Side-chain changes in a minibinder designed against a phosphoglycerate mutase family protein

The target was a phosphoglycerate mutase family protein from a viral metagenome, possibly a single domain of it.

Target sequence: MNKSVIFIRHGYALHNDLFWKLGKKAYSDYVDTPLLNRGFSQAHHCREIILKEMKQLDRKPDIVLVSPLTRTLQTAMCIFSNDVKMKALDCLVEYPQGGFEKCNIRKERKMLETIYPSIDFTEIDQNLLWSQNEESIDELNGRIKKLWDYIGSLEEKLIVVVSHSSYIGQLKDKKMGDEENELKHCYPYVMNVEYDKEKNFLRAYEVKGDTFEEMTEE

Starting minibinder sequence: MTKEEVSQLAIEFMLGGEDMKERLKKIFEKLSKEKLKLFVLVLKHFEEAFSEEDKKIFKEFAKEVKEKLQ

Co-folded model of the target and the binder:
């Protein structure tokens, strides 16, 4: 059983901009950083690309899975609006490469439900149970496995995942989103994902050259 | 207009436009008092994306909405 998963890094956000001047304090000192205007513009451009591709393929994303951080929620809403079912997953939050990073502390579920009434938050924790301890690579890989298992349980075949540079980088290439290997903001990275008939995850690999396999002209 | 539509309107507002004051005036005329309250609440959570000039405009708008609801 094959599924197509489109991974999108959130748009340009406040901590990305502040990093230029503050370095790592941009991550440690600012809670749940939102998109900046440039980030909203990037998301709008990504929306146009995705709508064009879907129209050409006579297809539609079946579901959007999104990190419950403000920057990823804003990105998902800008790209998909209320047109596609959206569900938030705590396993999609960013990886804190420098230890504790306030920019990766989400709002309470009840507040998120108020701000984003069209997004399903039933899968995230009602309480903020964020650990103050540094997350290991094994813990991150555990969260990635949770994502693959969750996708395997779905009936949906074309899934969008809106998340973060380090999370997607580790998932895709085992290369964290550091300064030299940062993923593009609001860019659709397409992966094929294979499951056995018992819905066990087998493998995932990136489809190079287009958003969907059908467009590999190069 | 539903709560989902008001939230979506706030997101679309963040995609920009040139004259925030005029755009907010149109929103003020379009939405009921209850929907204006929700719209302001949602935009408040996104205000860091505004320029300093636009933050001032939004703050004044939020004050006007709050006063009108009293």
């Amino acid at each position: 059983m094959n599924k197509s998963v489109i991974f999108i890094r959130h748009g340009y956000a406040l901590h990305n901009d502040l990093f230029w001047k503050l370095g790592k304090k941009a991550y440690s000192d600012y809670v749940d950083t939102p998109l900046l205007n440039r980030g909203f513009s990037q998301a709008h451009h990504c929306r146009e690309i995705i709508l064009k591709e879907m129209k050409q393929l006579d297809r539609k994303p079946d579901i959007v899975l999104v990190s419950p951080l403000t920057r990823t929620l804003q990105t998902a809403m800008c790209i998909f609006s209320n047109d596609v079912k959206m569900k938030a997953l705590d396993c999609l939050v960013e990886y804190p490469q420098g230890g504790f990073e306030k920019c990766n502390i989400r709002k309470e579920r009840k507040m998120l439900e108020t701000i984003y009434p069209s997004i399903d938050f039933t899968e995230i924790d009602q309480n903020l149970l964020w650990s103050q301890n540094e997350e290991s690579i094994d813990e991150l890989n555990g969260r990635i496995k949770k994502l693959w298992d969750y996708i395997g349980s779905l009936e949906e075949k074309l899934i969008v995942v809106v998340s973060h540079s380090s999370y997607i980088g580790q998932l895709k290439d085992k290369k964290m989103g550091d300064e030299e290997n940062e993923l593009k903001h609001c860019y659709p990275y397409v992966m094929n994902v294979e499951y056995d008939k018992e819905k066990n995850f087998l493998r995932a690999y990136e489809v190079k050259g287009d958003t969907f396999e059908e467009m590999t002209e190069e | 207009m539903t709560k989902e539509e008001v939230s979506q309107l706030a997101i679309e507002f963040m995609l920009g436009g040139e004259d925030m004051k005029e755009r907010l005036k149109k929103i003020f005329e379009k939405l009921s008092k209850e929907k204006l309250k929700l719209f302001v609440l949602v935009l408040k959570h996104f205000e860091e994306a505004f320029s300093e000039e636009d933050k001032k405009i939004f703050k004044e708008f939020a004050k006007e909405v709050k006063e009108k609801l009293q």

None of these binders was made or assayed, and all structures and binding outcomes are computed predictions.

The first candidate changed Q to N at position 8, in the binder's first helix. It was predicted to fall far behind the parent sequence, here the starting design, and was dropped. Q8 had only grazed target S81 and N82, whereas the shorter N8 formed a hydrogen bond to N82. The contacts did not explain the loss, although asparagine's lower helix propensity may have contributed.

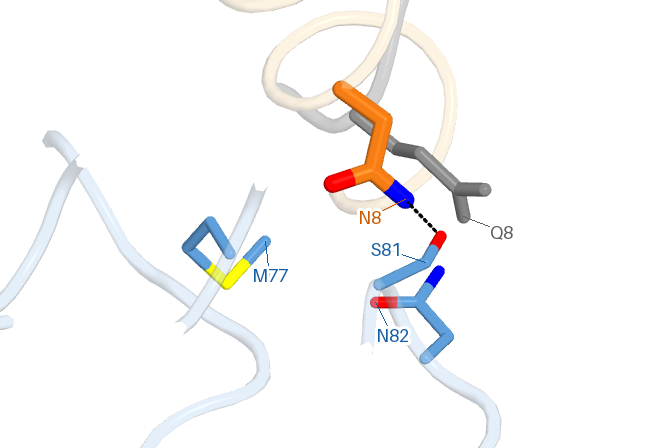
Q to N at position 8 near target M77, S81 and N82, with the old side chain gray, the new one orange and target residues blue. Each close-up shows one of several predicted models, with close polar atoms joined by dashes; the text goes by what most predictions agree on, which may be fewer bonds.

With E changed to K at position 5, binding was expected to stay about level with the parent sequence, which was retained. Both side chains merely brushed target N82, suggesting that this first-helix position was too peripheral for a charge reversal to matter.

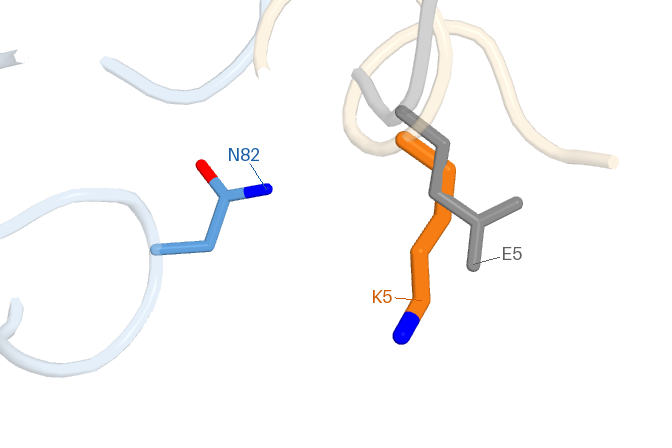
E to K at position 5 near target N82.

For M to L at position 14, predicted affinity was severely compromised, and the change was rejected. Both residues lay against target F40, so the contacts offered no clear cause. Leucine's branched side chain may have fitted that ring less well than the flexible, unbranched methionine.

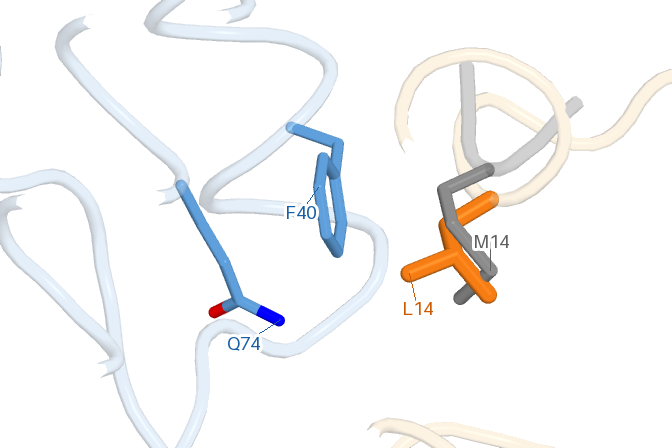
M to L at position 14 with target F40 and Q74.

Changing L to V at position 38, in the binder's third helix, gave a candidate predicted to trail the parent sequence, and it was set aside. L38 had made slight contact with target T114, while V38 had no persistent contact with the target. Valine's shorter reach or its poorer fit within a helix could account for the decline.

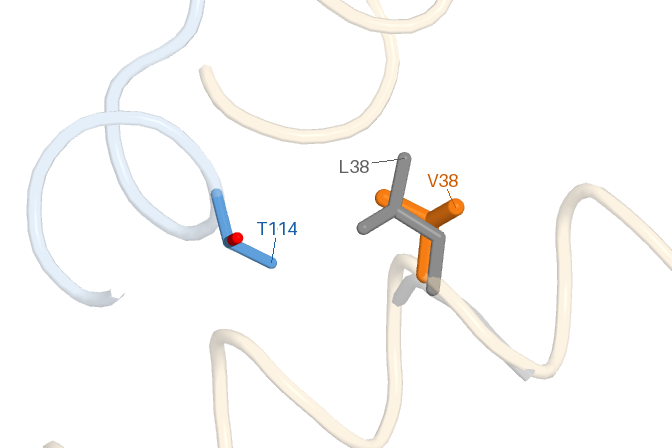
L to V at position 38 near target T114.

After V was changed to M at position 42, expected binding remained about the same, and the parent sequence stood. Both residues rested against target I115. This hydrophobic contact apparently accepted a longer side chain without benefiting from it.

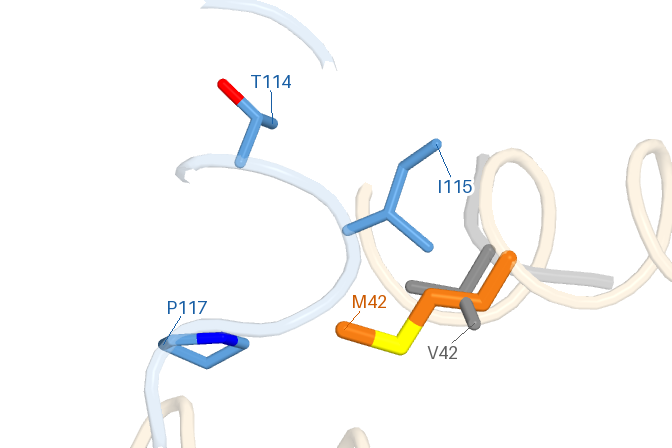
V to M at position 42 with target T114, I115 and P117.

For E to D at position 4, modelled affinity was reduced, and the change was discarded. D4 preserved the contacts with target P117 and S118 but lost the hydrogen bond from the binder's backbone to target N82. Elsewhere, binder Q8 gained a hydrogen bond to target S81. Holding the negative charge closer to the backbone may have suited this site poorly.

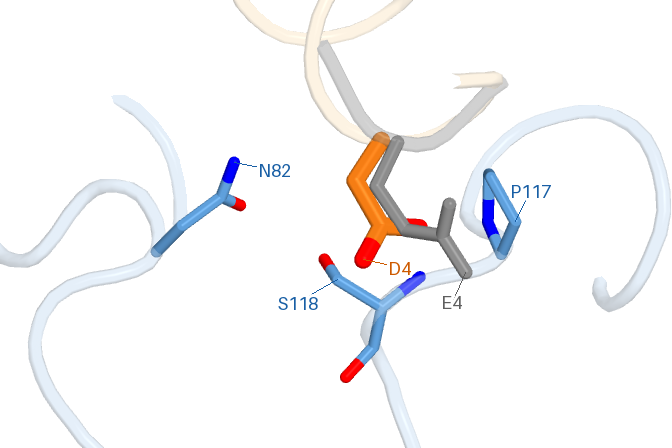
E to D at position 4 with target N82, P117 and S118.

The candidate with L changed to Y at position 41 was predicted to come out ahead, and it became the parent sequence. L41, in the third helix, had scarcely reached target T114, but Y41 lay against both T114 and I115. The larger aromatic side chain probably helped by covering more of this target helix.

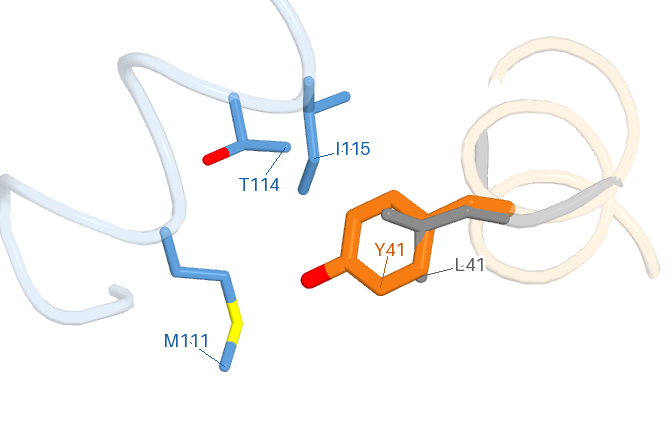
L to Y at position 41 with target M111, T114 and I115.

With E changed to P at position 4, binding was expected to match the parent sequence closely, and the change was not adopted. P4 stayed against target P117 and S118, and binder H45 gained contact with target M111. Proline, which is often tolerated near the start of a helix, lost the backbone hydrogen bond to target N82 just as aspartate had. That loss alone was therefore unlikely to explain the aspartate result.

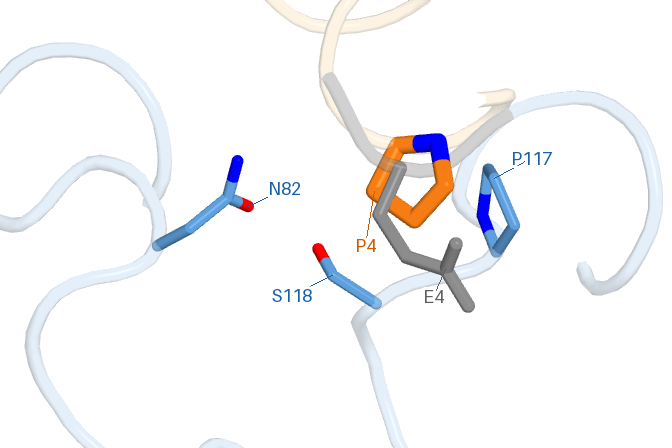
E to P at position 4 with target N82, P117 and S118.

For M to Q at position 14, predicted affinity improved, and the change was carried forward alongside Y41. Q14 kept the contact with target F40 and added a hydrogen bond to target N37. Like methionine and unlike leucine, glutamine has a flexible stem, and its amide tip plausibly supplied the advantage. The gain came even though binder E4 lost its backbone bond to target N82 and binder F46 lost contact with target Y116.

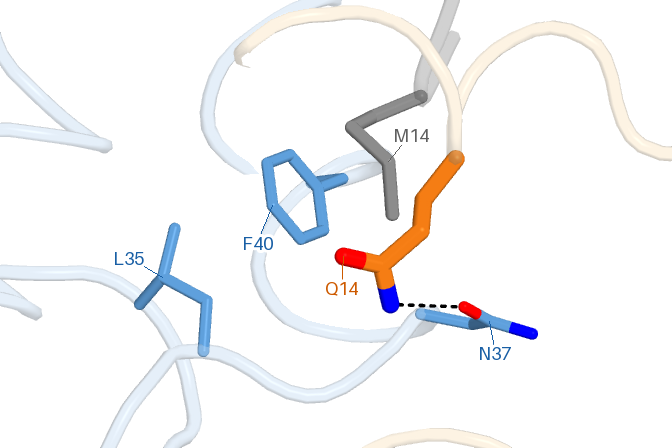
M to Q at position 14 with target L35, N37 and F40.

Changing H to N at position 45 produced a candidate predicted to be roughly level with the parent sequence, so histidine was kept. H45 had contacted target K107, M111 and I115, and the smaller N45 retained K107 and I115. The contact with M111 thus appeared to contribute little.

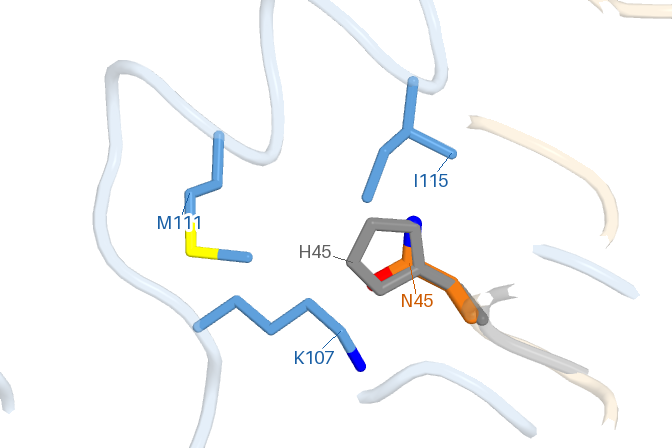
H to N at position 45 with target K107, M111 and I115.

The next candidate combined Q to L at position 8, I to W at position 11 and F to Y at position 46. Binding was expected to decrease sharply, and none of the changes was kept. In the parent sequence, Q8 lay against target S81 and hydrogen-bonded to the backbone of target M77, which the nonpolar side chain of L8 could not do; it only skimmed target N82 and P117. W11 kept target M77 but lost Y116, and Y46 kept target Q74 but lost T70.

Neighbouring contacts shifted too. Binder S7 moved its hydrogen bond from the backbone of target I115 to that of T114, binder Q14 lost its bond to target N37, and binder E4 left target S118, while binder E48 gained target P34. The added bulk may have displaced the binder, but no single change could be held responsible.

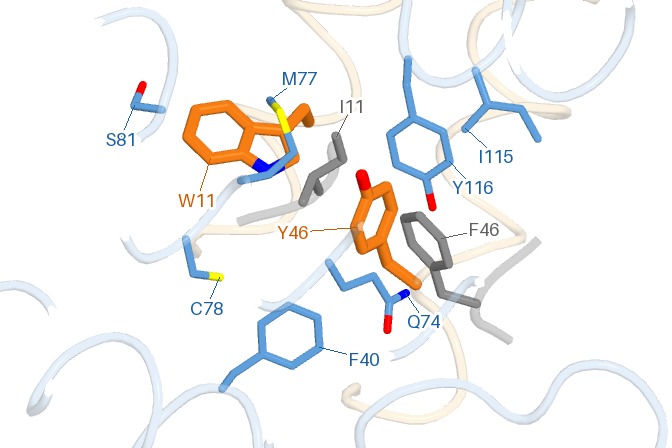
I to W at position 11 and F to Y at position 46 with target F40, Q74, M77, C78, S81, I115 and Y116.

Another candidate combined V to I at position 42, F to W at position 46 and A to G at position 49. Predicted affinity improved, and this became the parent sequence. I42 remained against target I115. W46 gave up target T70, kept Q74, and both contacted and hydrogen-bonded to Y116, which suited an indole ring offering a broad face and a hydrogen-bond donor. G49, like the alanine before it, only grazed the target loop from P34 to L36, and it now also brushed N37.

In the first helix, binder I11 exchanged target Y116 for Q74 and C78, and binder E4 regained its backbone bond to target N82. The bonds from binder Q8 to target M77 and from binder Q14 to target N37 disappeared. W46 offered a plausible explanation for the gain, but its effect was not separated from those of I42 and G49.

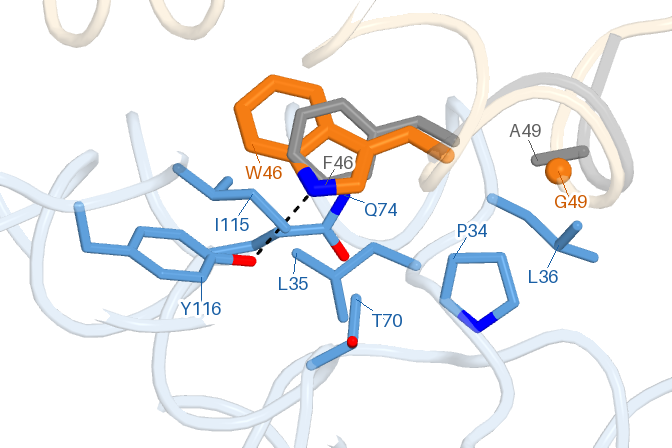
F to W at position 46 and A to G at position 49 with target P34, L35, L36, T70, Q74, I115 and Y116.

Reverting Q to M at position 14 gave a candidate predicted to perform about as well as the parent sequence, and glutamine stayed. Both residues contacted only target F40. Glutamine's earlier advantage had probably depended on the hydrogen bond to target N37, which this parent sequence lacked.

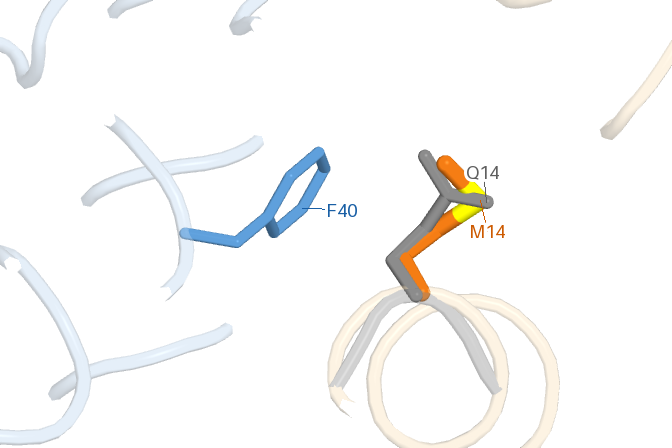
Q to M at position 14 with target F40.

With E changed to Q at position 48, binding was expected to remain essentially unchanged, and the parent sequence was retained. E48 lay against target P34. Q48 kept that contact, reached target L14 and hydrogen-bonded to the backbone of target V31. These additions brought no evident benefit, perhaps because a bond at the edge of an interface competes with water.

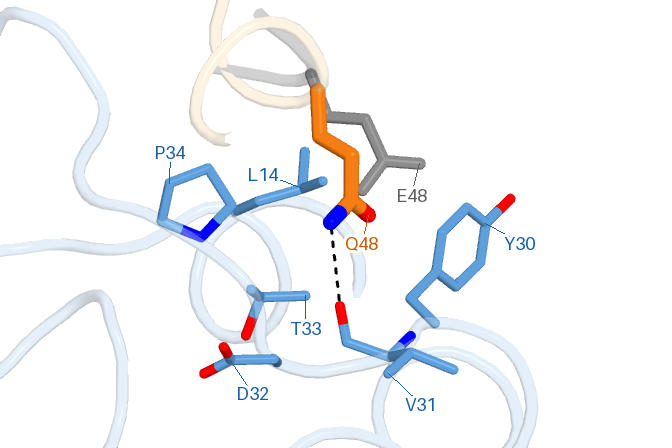
E to Q at position 48 with target L14, Y30, V31, D32, T33 and P34.

For G to W at position 49, modelled affinity fell steeply, and the change was rejected. G49 had sat lightly beside target P34 to N37, whereas W49 pressed against target L14, Y30 and P34. Binder Q8 regained target M77 and binder I11 regained target Y116, but binder I11 and L15 both lost target C78, and binder Y41 lost target I115. The large ring probably lacked room beside the loop and shifted the binder away from contacts elsewhere.

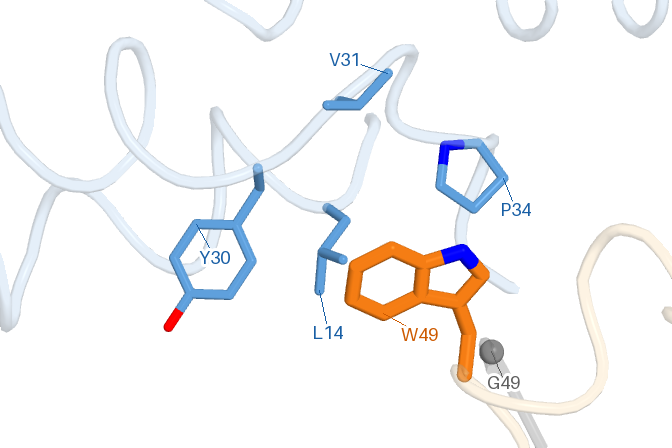
G to W at position 49 with target L14, Y30, V31 and P34, with the old binder laid onto the new pose.

The candidate with S changed to Y at position 7 was predicted to land far behind the parent sequence and was dropped. S7 had hydrogen-bonded to the backbone of target I115 and contacted P117, while Y7 lay against target M77 and Y116 instead. Binder I11 lost target Q74 and M77, and binder I42 lost target I115, although binder H45 gained target M111 and binder W46 gained target F40. Tyrosine seemed too large for a site where serine closely approached the target backbone.

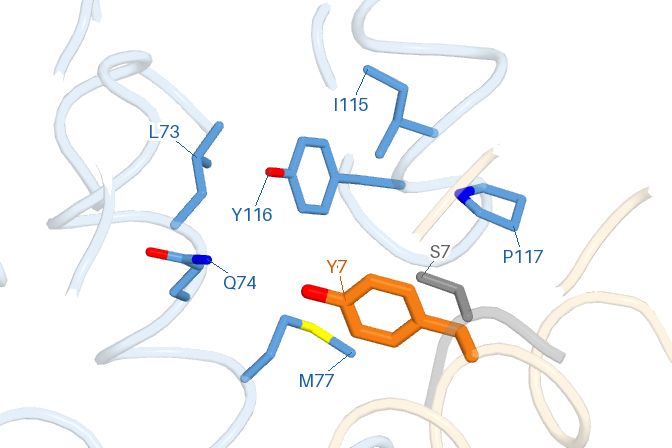
S to Y at position 7 with target L73, Q74, M77, I115, Y116 and P117.

The best design overall carried Q14, Y41, I42, W46 and G49. It was predicted to bind far better than the starting design, and its interface was modelled with confidence.

Final sequence: MTKEEVSQLAIEFQLGGEDMKERLKKIFEKLSKEKLKLFVYILKHWEEGFSEEDKKIFKEFAKEVKEKLQ

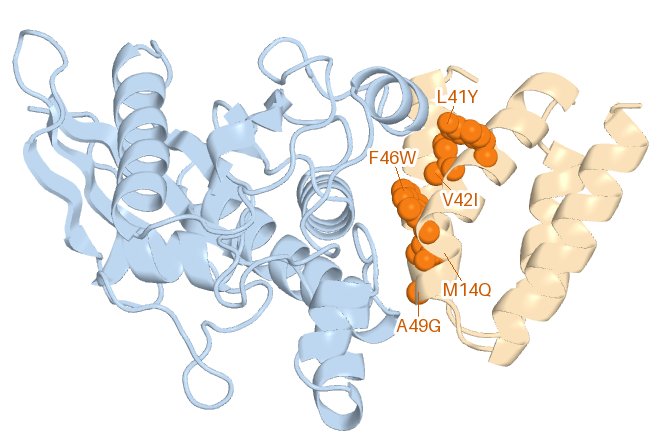
The final complex, with the target pale blue, the binder pale orange and side chains that differ from the start shown as orange spheres.

The predictions favored a binder that met this target with its first and third helices. In the first, K3 and E4 lay against target P117, with proline also tolerated at position 4. A small polar residue, S7, bonded to the backbone of target I115, and Q8 sat against target S81. Hydrophobic I11 covered target Q74, M77 and C78, and L15 covered target F40, H44 and C78. Position 14 was best served by a flexible, unbranched glutamine or methionine against target F40.

In the third helix, the predictions favored aromatic Y41 over target T114 and I115 and a hydrophobic residue at position 42 against I115. They also favored W46 against target Q74 and Y116 together with I42 and a small residue, G49, beside the target's P34 loop. Positions 5, 45 and 48 tolerated the polar alternatives tried. The changes predicted to weaken binding were bulky aromatics at positions 7 and 49, leucine at 14, the shorter D4, N8 and V38, and the combination of L8, W11 and Y46. Added contacts or hydrogen bonds did not reliably improve a design, particularly when established contacts were lost with them.